# Editing a minibinder against bacterial acyl carrier protein

Target, bacterial acyl carrier protein: MNTIEKVKEIIAEQLGLEVAEVTAEARVTDDLGADSLDMVELVMELEEVFGLKIAEEEMEHISTVQDVVNYIEGEAHATSLYYWDWLGYSSWSRQGRRLV

Starting binder: DEKEKLYEESLELLRASVSELREVKNDLPPEISPEIKKILIKIIKIIMIIIMEKIIEKYKEVADDDDDEDLDHLKFLFNLFKAVANQ

Predicted structure:
Amino acid sequence: MNTIEKVKEIIAEQLGLEVAEVTAEARVTDDLGADSLDMVELVMELEEVFGLKIAEEEMEHISTVQDVVNYIEGEAHATSLYYWDWLGYSSWSRQGRRLV
Amino acid sequence: DEKEKLYEESLELLRASVSELREVKNDLPPEISPEIKKILIKIIKIIMIIIMEKIIEKYKEVADDDDDEDLDHLKFLFNLFKAVANQ
Repeated sequence: MNTIEKVKEIIAEQLGLEVAEVTAEARVTDDLGADSLDMVELVMELEEVFGLKIAEEEMEHISTVQDVVNYIEGEAHATSLYYWDWLGYSSWSRQGRRLV
Repeated sequence: DEKEKLYEESLELLRASVSELREVKNDLPPEISPEIKKILIKIIKIIMIIIMEKIIEKYKEVADDDDDEDLDHLKFLFNLFKAVANQ
């Protein structure tokens, strides 16, 4: 199951919606009707499921379901950066070319 | 260790408290006037704020400093609830 499908299921379950109603462009509060209790619980569930802590600064950039997915995928990509380890070096690509 | 254990217990207490308040909010009879419903919901929100402040105070005693990352995360969750709830 990919990230957007997991996020949509979590939101749908928390808000008592059909998964089909949870579109990527929907705003979690304004469009999906999440109240204050829903938001706290949703944040805590997402943090538990994906093993992350959402920073306050990041919350200002998160409004829609797609924003949630983008944040989570950005964190998952960062944790997969053993790509640096594969290069055997902590280099940031000195020429901007990939030597894989 | 003891600090991380307290943090995890604080998250569980917050989760359980939010779930119980949601159950109470959703179970209010529809015959209740809108004014009384607003008052009851406001009382529930005040109770949650008190619980969250107590959690933060207890954590501060264990952490013994002002700028703990876990403390900041607990404060963030509290502010999130407060910001949405004050509408």

Every structure here is computed, and every verdict on binding is a prediction drawn from a modeled interface rather than a measurement.

## K25Y and F76Y

What happens when tyrosine replaces both K25 in the binder's first helix and F76 in its third?

Result: The mutant ranks worse than the starting design, which remains the running best. One edit removes a positive charge and the other adds a hydroxyl to an aromatic ring. Neither design has a dependable placement on the target, so contacts cannot explain the difference.

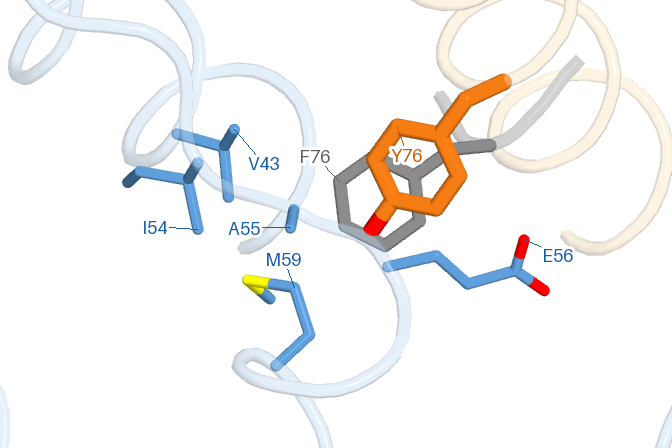
F76Y is shown with target V43, I54, A55, E56 and M59; in the close-ups, the old side chain is gray, the new one orange and the target's residues blue. Here and below, any dashes link polar atoms that lie close in one sampled model; the description keeps to bonds found in a majority of the models.

## K25R

How does the binder fare with arginine in place of lysine at position 25 of helix 1?

Result: It ranks about the same, and the running best is unchanged. Arginine keeps the positive charge while spreading it over a broader group. The binding position is uncertain with either residue, so this says little about which the target prefers.

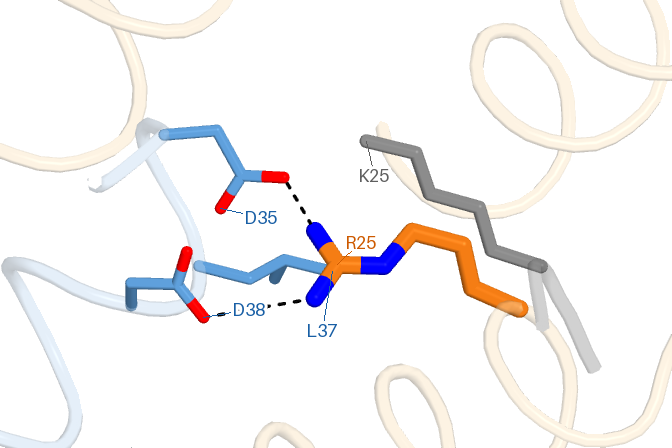
K25R is shown with target D35, L37 and D38.

## Y7R

What does replacing the binder's Y7, early in helix 1, with arginine do?

Result: This mutant ranks worse and is set aside. An aromatic ring gives way to a flexible, positively charged chain, but with neither binder reliably placed, the drop cannot be traced to a contact.

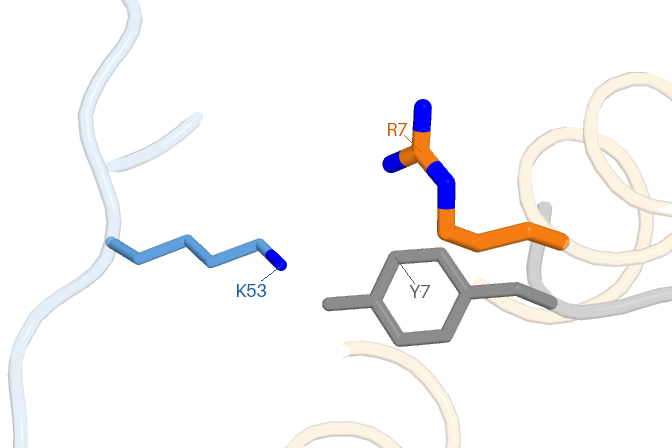
Y7R is shown with target K53.

## Y7F, L11Q, V18K and F81L

How do Y7F, L11Q and V18K in the binder's helix 1 fare alongside F81L in helix 3?

Result: The combination ranks worse, leaving the starting design as the running best. Positions 11 and 18 trade hydrophobic side chains for polar or charged ones, while 7 loses a hydroxyl and 81 a ring. The docking remains uncertain, and no single edit can be blamed.

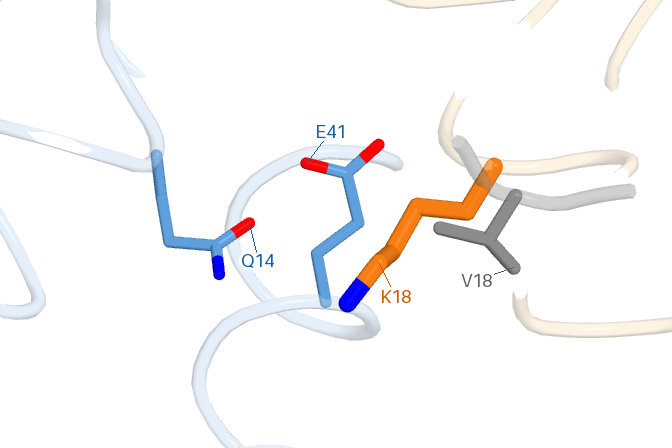
V18K is shown with target Q14 and E41, with the old binder laid onto the new pose.

## Y7W, V18Y, F76V and F81T

What if the binder takes larger side chains at 7 and 18 in helix 1, and smaller ones at 76 and 81 in helix 3?

Result: The mutant ranks worse and is not kept. Moving aromatic bulk from one helix to the other still yields no trustworthy complex, so the contacts offer no explanation.

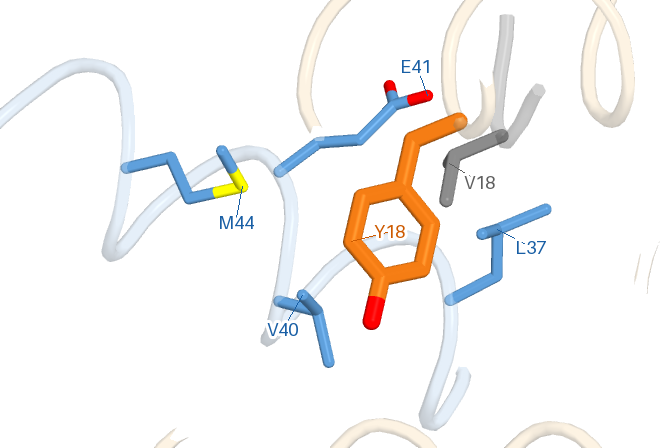
V18Y is shown with target L37, V40, E41 and M44.

## R22L and L80Y

Where does the binder land with leucine for R22 in helix 1 and tyrosine for L80 in helix 3?

Result: It ranks worse than the running best, and both edits are dropped. The first removes a charge and the second introduces a bulky ring. Without a settled binding position before or after, the cause stays open.

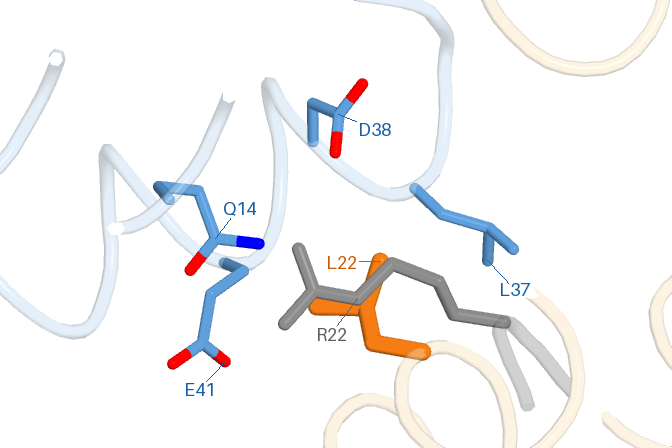
R22L is shown with target Q14, L37, D38 and E41.

## V18I

What does one extra carbon do, when the binder's V18 in helix 1 becomes isoleucine?

Result: The mutant ranks far better and becomes the running best, so V18I is carried forward. Where the valine design had no dependable placement, this one docks with confidence, and binder I18 rests against target L37, V40 and E41.

Isoleucine keeps valine's branched, hydrophobic character but reaches farther, which plausibly lets it fill the space beside target L37 and V40. Length alone may not be enough: lysine and tyrosine here gave no confident complex, although both came with other edits.

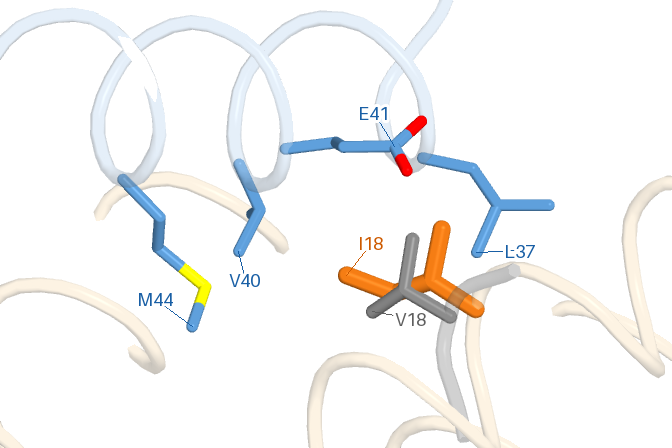
V18I is shown with target L37, V40, E41 and M44.

## Y7N and L14F

How does the binder respond to asparagine at 7 and phenylalanine at 14, both in helix 1?

Result: It ranks far worse, and the running best stands. Before the edits, binder Y7 only grazes target K53, while binder L14 sits against target M44. Afterward the binder can no longer be placed reliably. A rigid ring may fit poorly where leucine meets the methionine, but Y7N could also contribute.

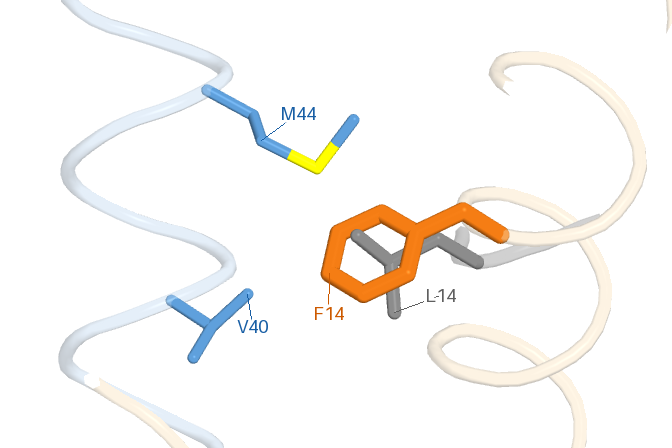
L14F is shown with target V40 and M44.

## L77M and L80Y

What follows when two leucines in the binder's helix 3 become methionine at 77 and tyrosine at 80?

Result: The pair ranks far worse and is discarded. In the running best, binder L77 lies against target M44, and binder L80 against target V40 and V43. The mutant has no dependable placement. Tyrosine may be too large or polar for the patch of valines, which would fit the earlier mutant containing L80Y, though that edit is never tested alone.

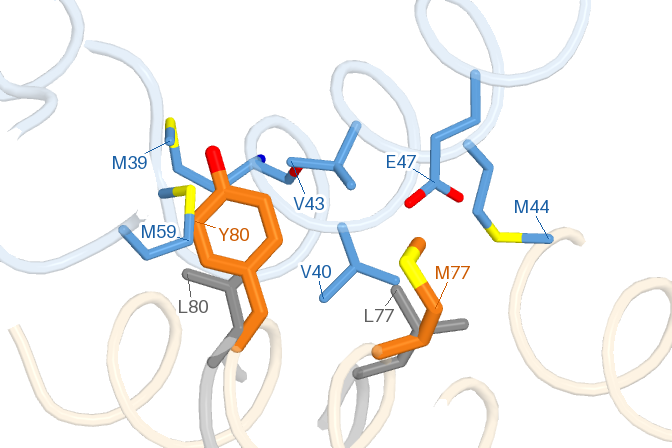
L80Y and L77M are shown with target M39, V40, V43, M44, E47 and M59, with the mutant laid onto the earlier design's pose.

## R22Y

How does tyrosine compare with arginine at position 22 of the binder's helix 1?

Result: R22Y ranks far worse, so arginine stays. Binder R22 forms salt bridges with target D38 and E41, and with tyrosine the docking becomes uncertain. Since this is the only edit, the loss belongs to this position. The likely reason is that a neutral ring cannot balance those acidic side chains, and the earlier mutant containing R22L, also neutral, is consistent with that.

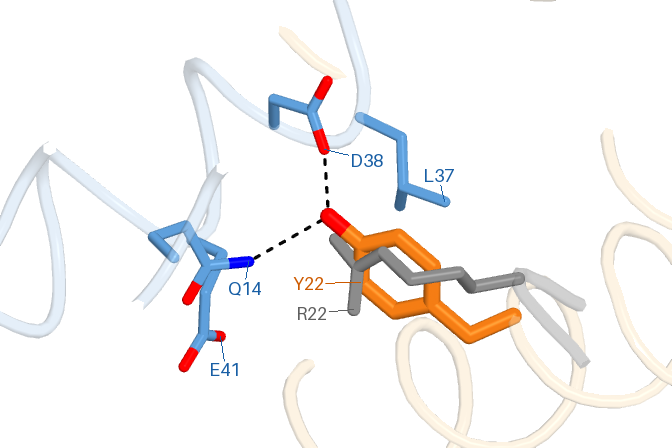
R22Y is shown with target Q14, L37, D38 and E41.

## K45E and D70N

What comes of reversing the charge at binder position 45 in helix 2 while neutralizing position 70 in helix 3?

Result: This mutant ranks better, and both edits join V18I in the running best. Binder K45 had no lasting contact with the target, whereas E45 just brushes target S36. Binder D70 formed a salt bridge with target K53, and N70 forms a hydrogen bond to it instead.

A neutral amide can accept a hydrogen bond from lysine, so the link survives without the charge. These modest changes do not clearly explain the gain, and neither edit can take the credit alone.

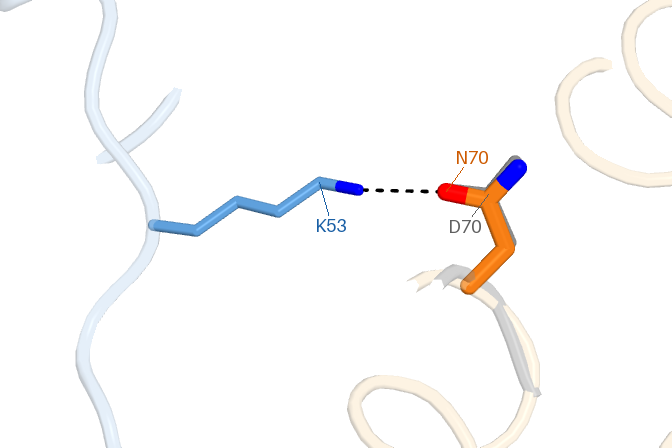
D70N is shown with target K53.

## L14A and F76I

What happens when the binder's L14 in helix 1 shrinks to alanine and its F76 in helix 3 becomes isoleucine?

Result: The mutant ranks far worse and is not carried forward. Binder L14 sat firmly against target M44, which A14 hardly reaches. Binder F76 covered target V43, I54, E56 and M59, while I76 meets A55 and E56. Both edits give up hydrophobic contact, a plausible cause of the drop, although their shares cannot be separated.

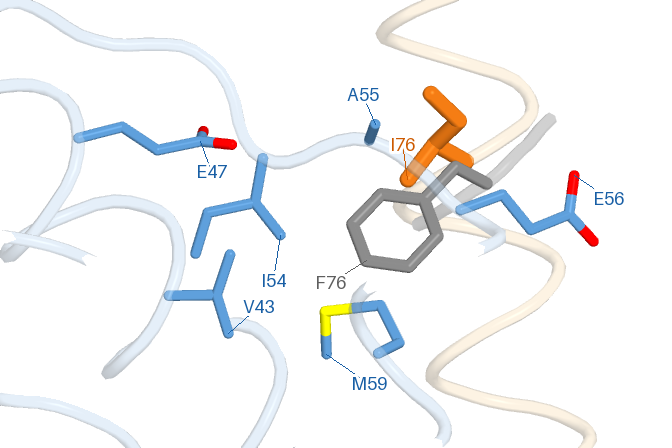
F76I is shown with target V43, E47, I54, A55, E56 and M59.

## L11M and E45I

How does the binder do with methionine at 11 in helix 1 and isoleucine at 45 in helix 2?

Result: It ranks far worse, and the running best holds. Binder L11 pressed against target M44, but M11 only skims it, and I45 loses the faint contact E45 made with target S36.

Other contacts shift too. Target L37 leaves binder I18 and M48 for binder L21, R22 and V84, and binder F76 loses target I54. The binder seems to sit differently, perhaps because flexible methionine lacks leucine's branched shape, though E45I may be involved.

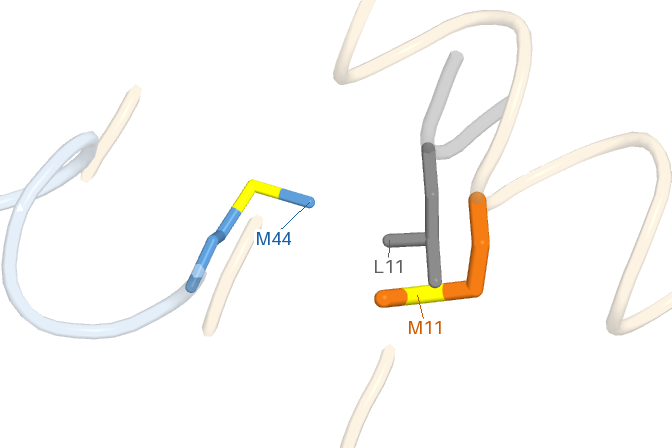
L11M is shown with target M44.

## L14W, I18D, E69Q and L77H

What is the effect of L14W and I18D in the binder's helix 1, together with E69Q and L77H in helix 3?

Result: The mutant ranks far worse, and none of its edits is kept. In the running best, binder L14 meets target M44, binder I18 meets target L37, V40 and E41, and binder L77 meets target V40 and M44. Binder E69 only grazes target K53.

The mutant cannot be docked with confidence. Tryptophan may crowd the interface, histidine adds polarity to a hydrophobic patch, and aspartate could repel target E41. Any of these might be responsible.

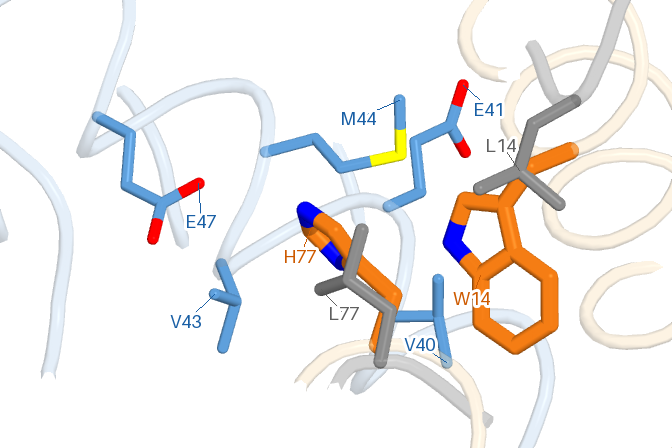
L77H and L14W are shown with target V40, E41, V43, M44 and E47, with the mutant laid onto the earlier design's pose.

## L11R, N70D, H73L and V84N

How does the binder rank with L11R in helix 1 and N70D, H73L and V84N in helix 3?

Result: It ranks far worse, so the running best is unchanged. Binder R11 keeps leucine's contact with target M44 and adds a hydrogen bond to that residue's backbone, plus a salt bridge with target E47. Binder D70 turns the hydrogen bond to target K53 back into a salt bridge.

Binder L73 still touches target E47 but loses histidine's hydrogen bond to it and its contact with target K53. Binder N84 keeps valine's contacts with target S36 and M39 but not D35. Elsewhere, binder L77 gains target V43 and binder L80 loses target V40. New salt bridges evidently do not guarantee a better rank; here the lost hydrogen bonding and packing may outweigh them.

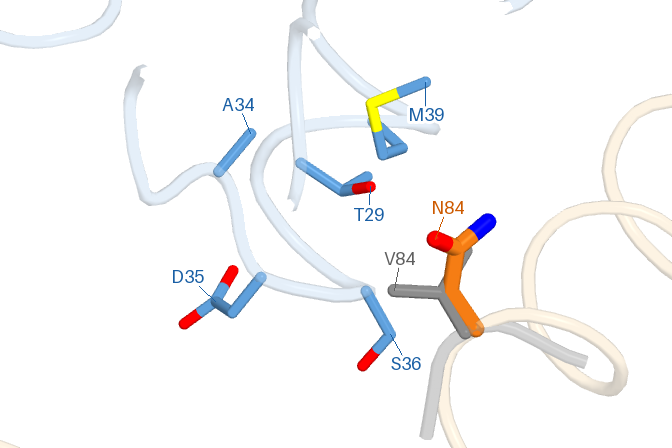
V84N is shown with target T29, A34, D35, S36 and M39.

## E61D

What does shortening the binder's E61 in helix 2 to aspartate do?

Result: The mutant ranks about level with the running best, which stays as it is. Neither side chain makes lasting contact with the target, and the charge is preserved, which probably explains the lack of effect.

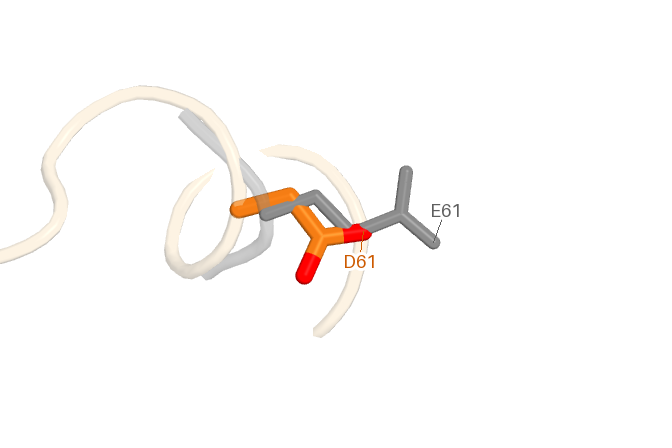
E61D is shown, with no target residue close enough to be drawn.

## Y7V and K25L

What if valine replaces Y7 and leucine replaces K25, both in the binder's helix 1?

Result: This mutant ranks worse and is set aside. Binder Y7 lay against target K53, and binder K25 formed a salt bridge with target D35; neither replacement holds a contact. Binder R22 gives up its salt bridge with target E41, pairs with D35 and touches L37, while binder L77 loses target V40. The arginine may be partly covering for the missing lysine at the expense of its own partner, but the effect of Y7V cannot be separated out.

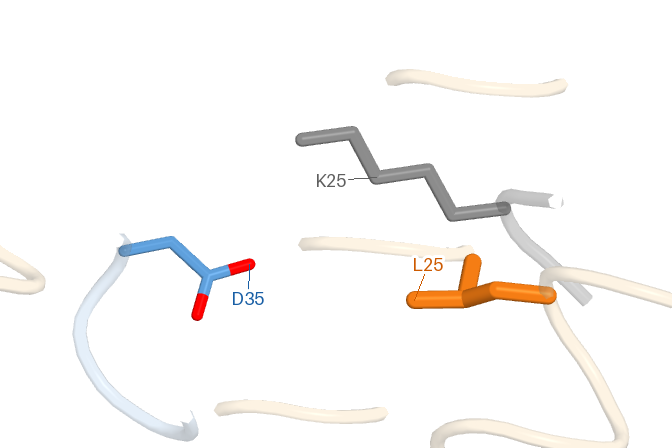
K25L is shown with target D35.

## L14I, K60H, D72Q and F78L

How does the binder fare with L14I in helix 1, K60H in helix 2, and D72Q and F78L in helix 3?

Result: The mutant ranks better and becomes the running best, with all its edits kept. Binder I14 rests against target M44 as leucine did, with the same size but different branching. Binder positions 60, 72 and 78 have no lasting target contact before or after, and binder L80 loses its contact with target M39. The contacts do not account for the gain, and no single edit can be credited.

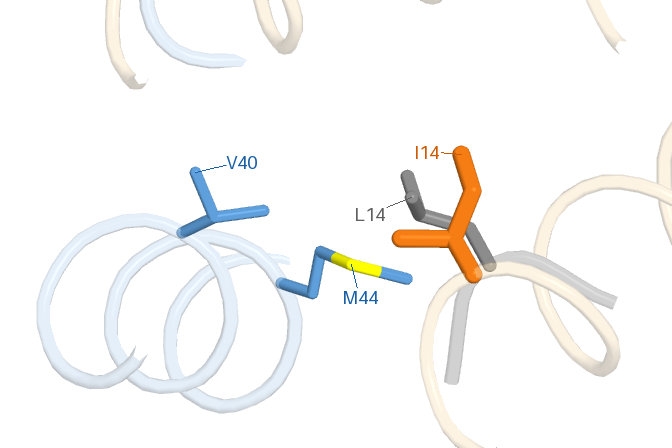
L14I is shown with target V40 and M44.

## The overall best design

The overall best carries L14I, V18I, K45E, K60H, N70 from the D70N edit, D72Q and F78L. It ranks far better than the start, and its predicted interface is confident.

Final binder: DEKEKLYEESLELIRASISELREVKNDLPPEISPEIKKILIKIIEIIMIIIMEKIIEKYHEVADDDDDENLQHLKFLLNLFKAVANQ

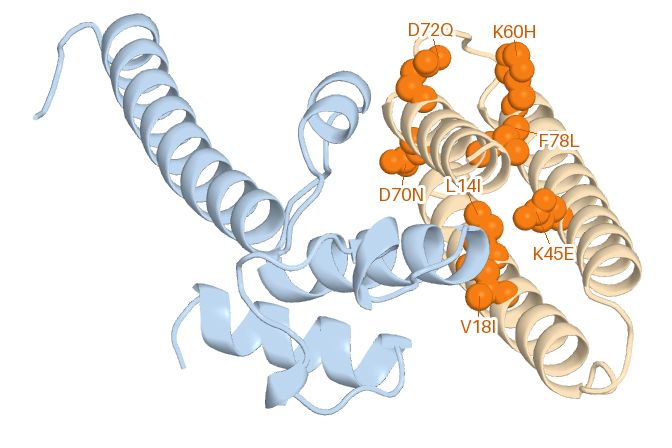
The whole final complex is shown, with the target in pale blue, the binder in pale orange and the side chains that differ from the start as orange spheres.

## What this target wants from a binder

The predictions favor a hydrophobic face, built mainly from the binder's helices 1 and 3, laid over target L37, V40, V43 and M44. Isoleucine at binder position 18 has the clearest support. Branched, medium-sized side chains at binder 11, 14 and 77 surround target M44, while binder L21 and M48 cover target L37. Along helix 3, binder F76 meets target V43 and M59, binder L80 meets target V40 and V43, binder F81 meets target S36, L37 and V40, and binder V84 meets target D35, S36 and M39.

Around that face, the predictions favor positive charges opposite the target's acids: binder R22 with target D38 and E41, binder K25 with target D35, and binder R15 with target E48. Hydrogen bonds complete the rim, from binder N70 to target K53, binder H73 to target E47 and binder N79 to target E56. Binder R15 and N79 are never varied, so their support comes from the modeled contacts alone.

The predictions argue most directly against replacing the arginine at binder 22 with a neutral ring. With less certainty, because the edits come in groups, they also disfavor alanine or aromatic rings at binder 14, tyrosine at 80, a smaller side chain at 76, methionine at 11 or 77, and charged or polar residues within the hydrophobic face.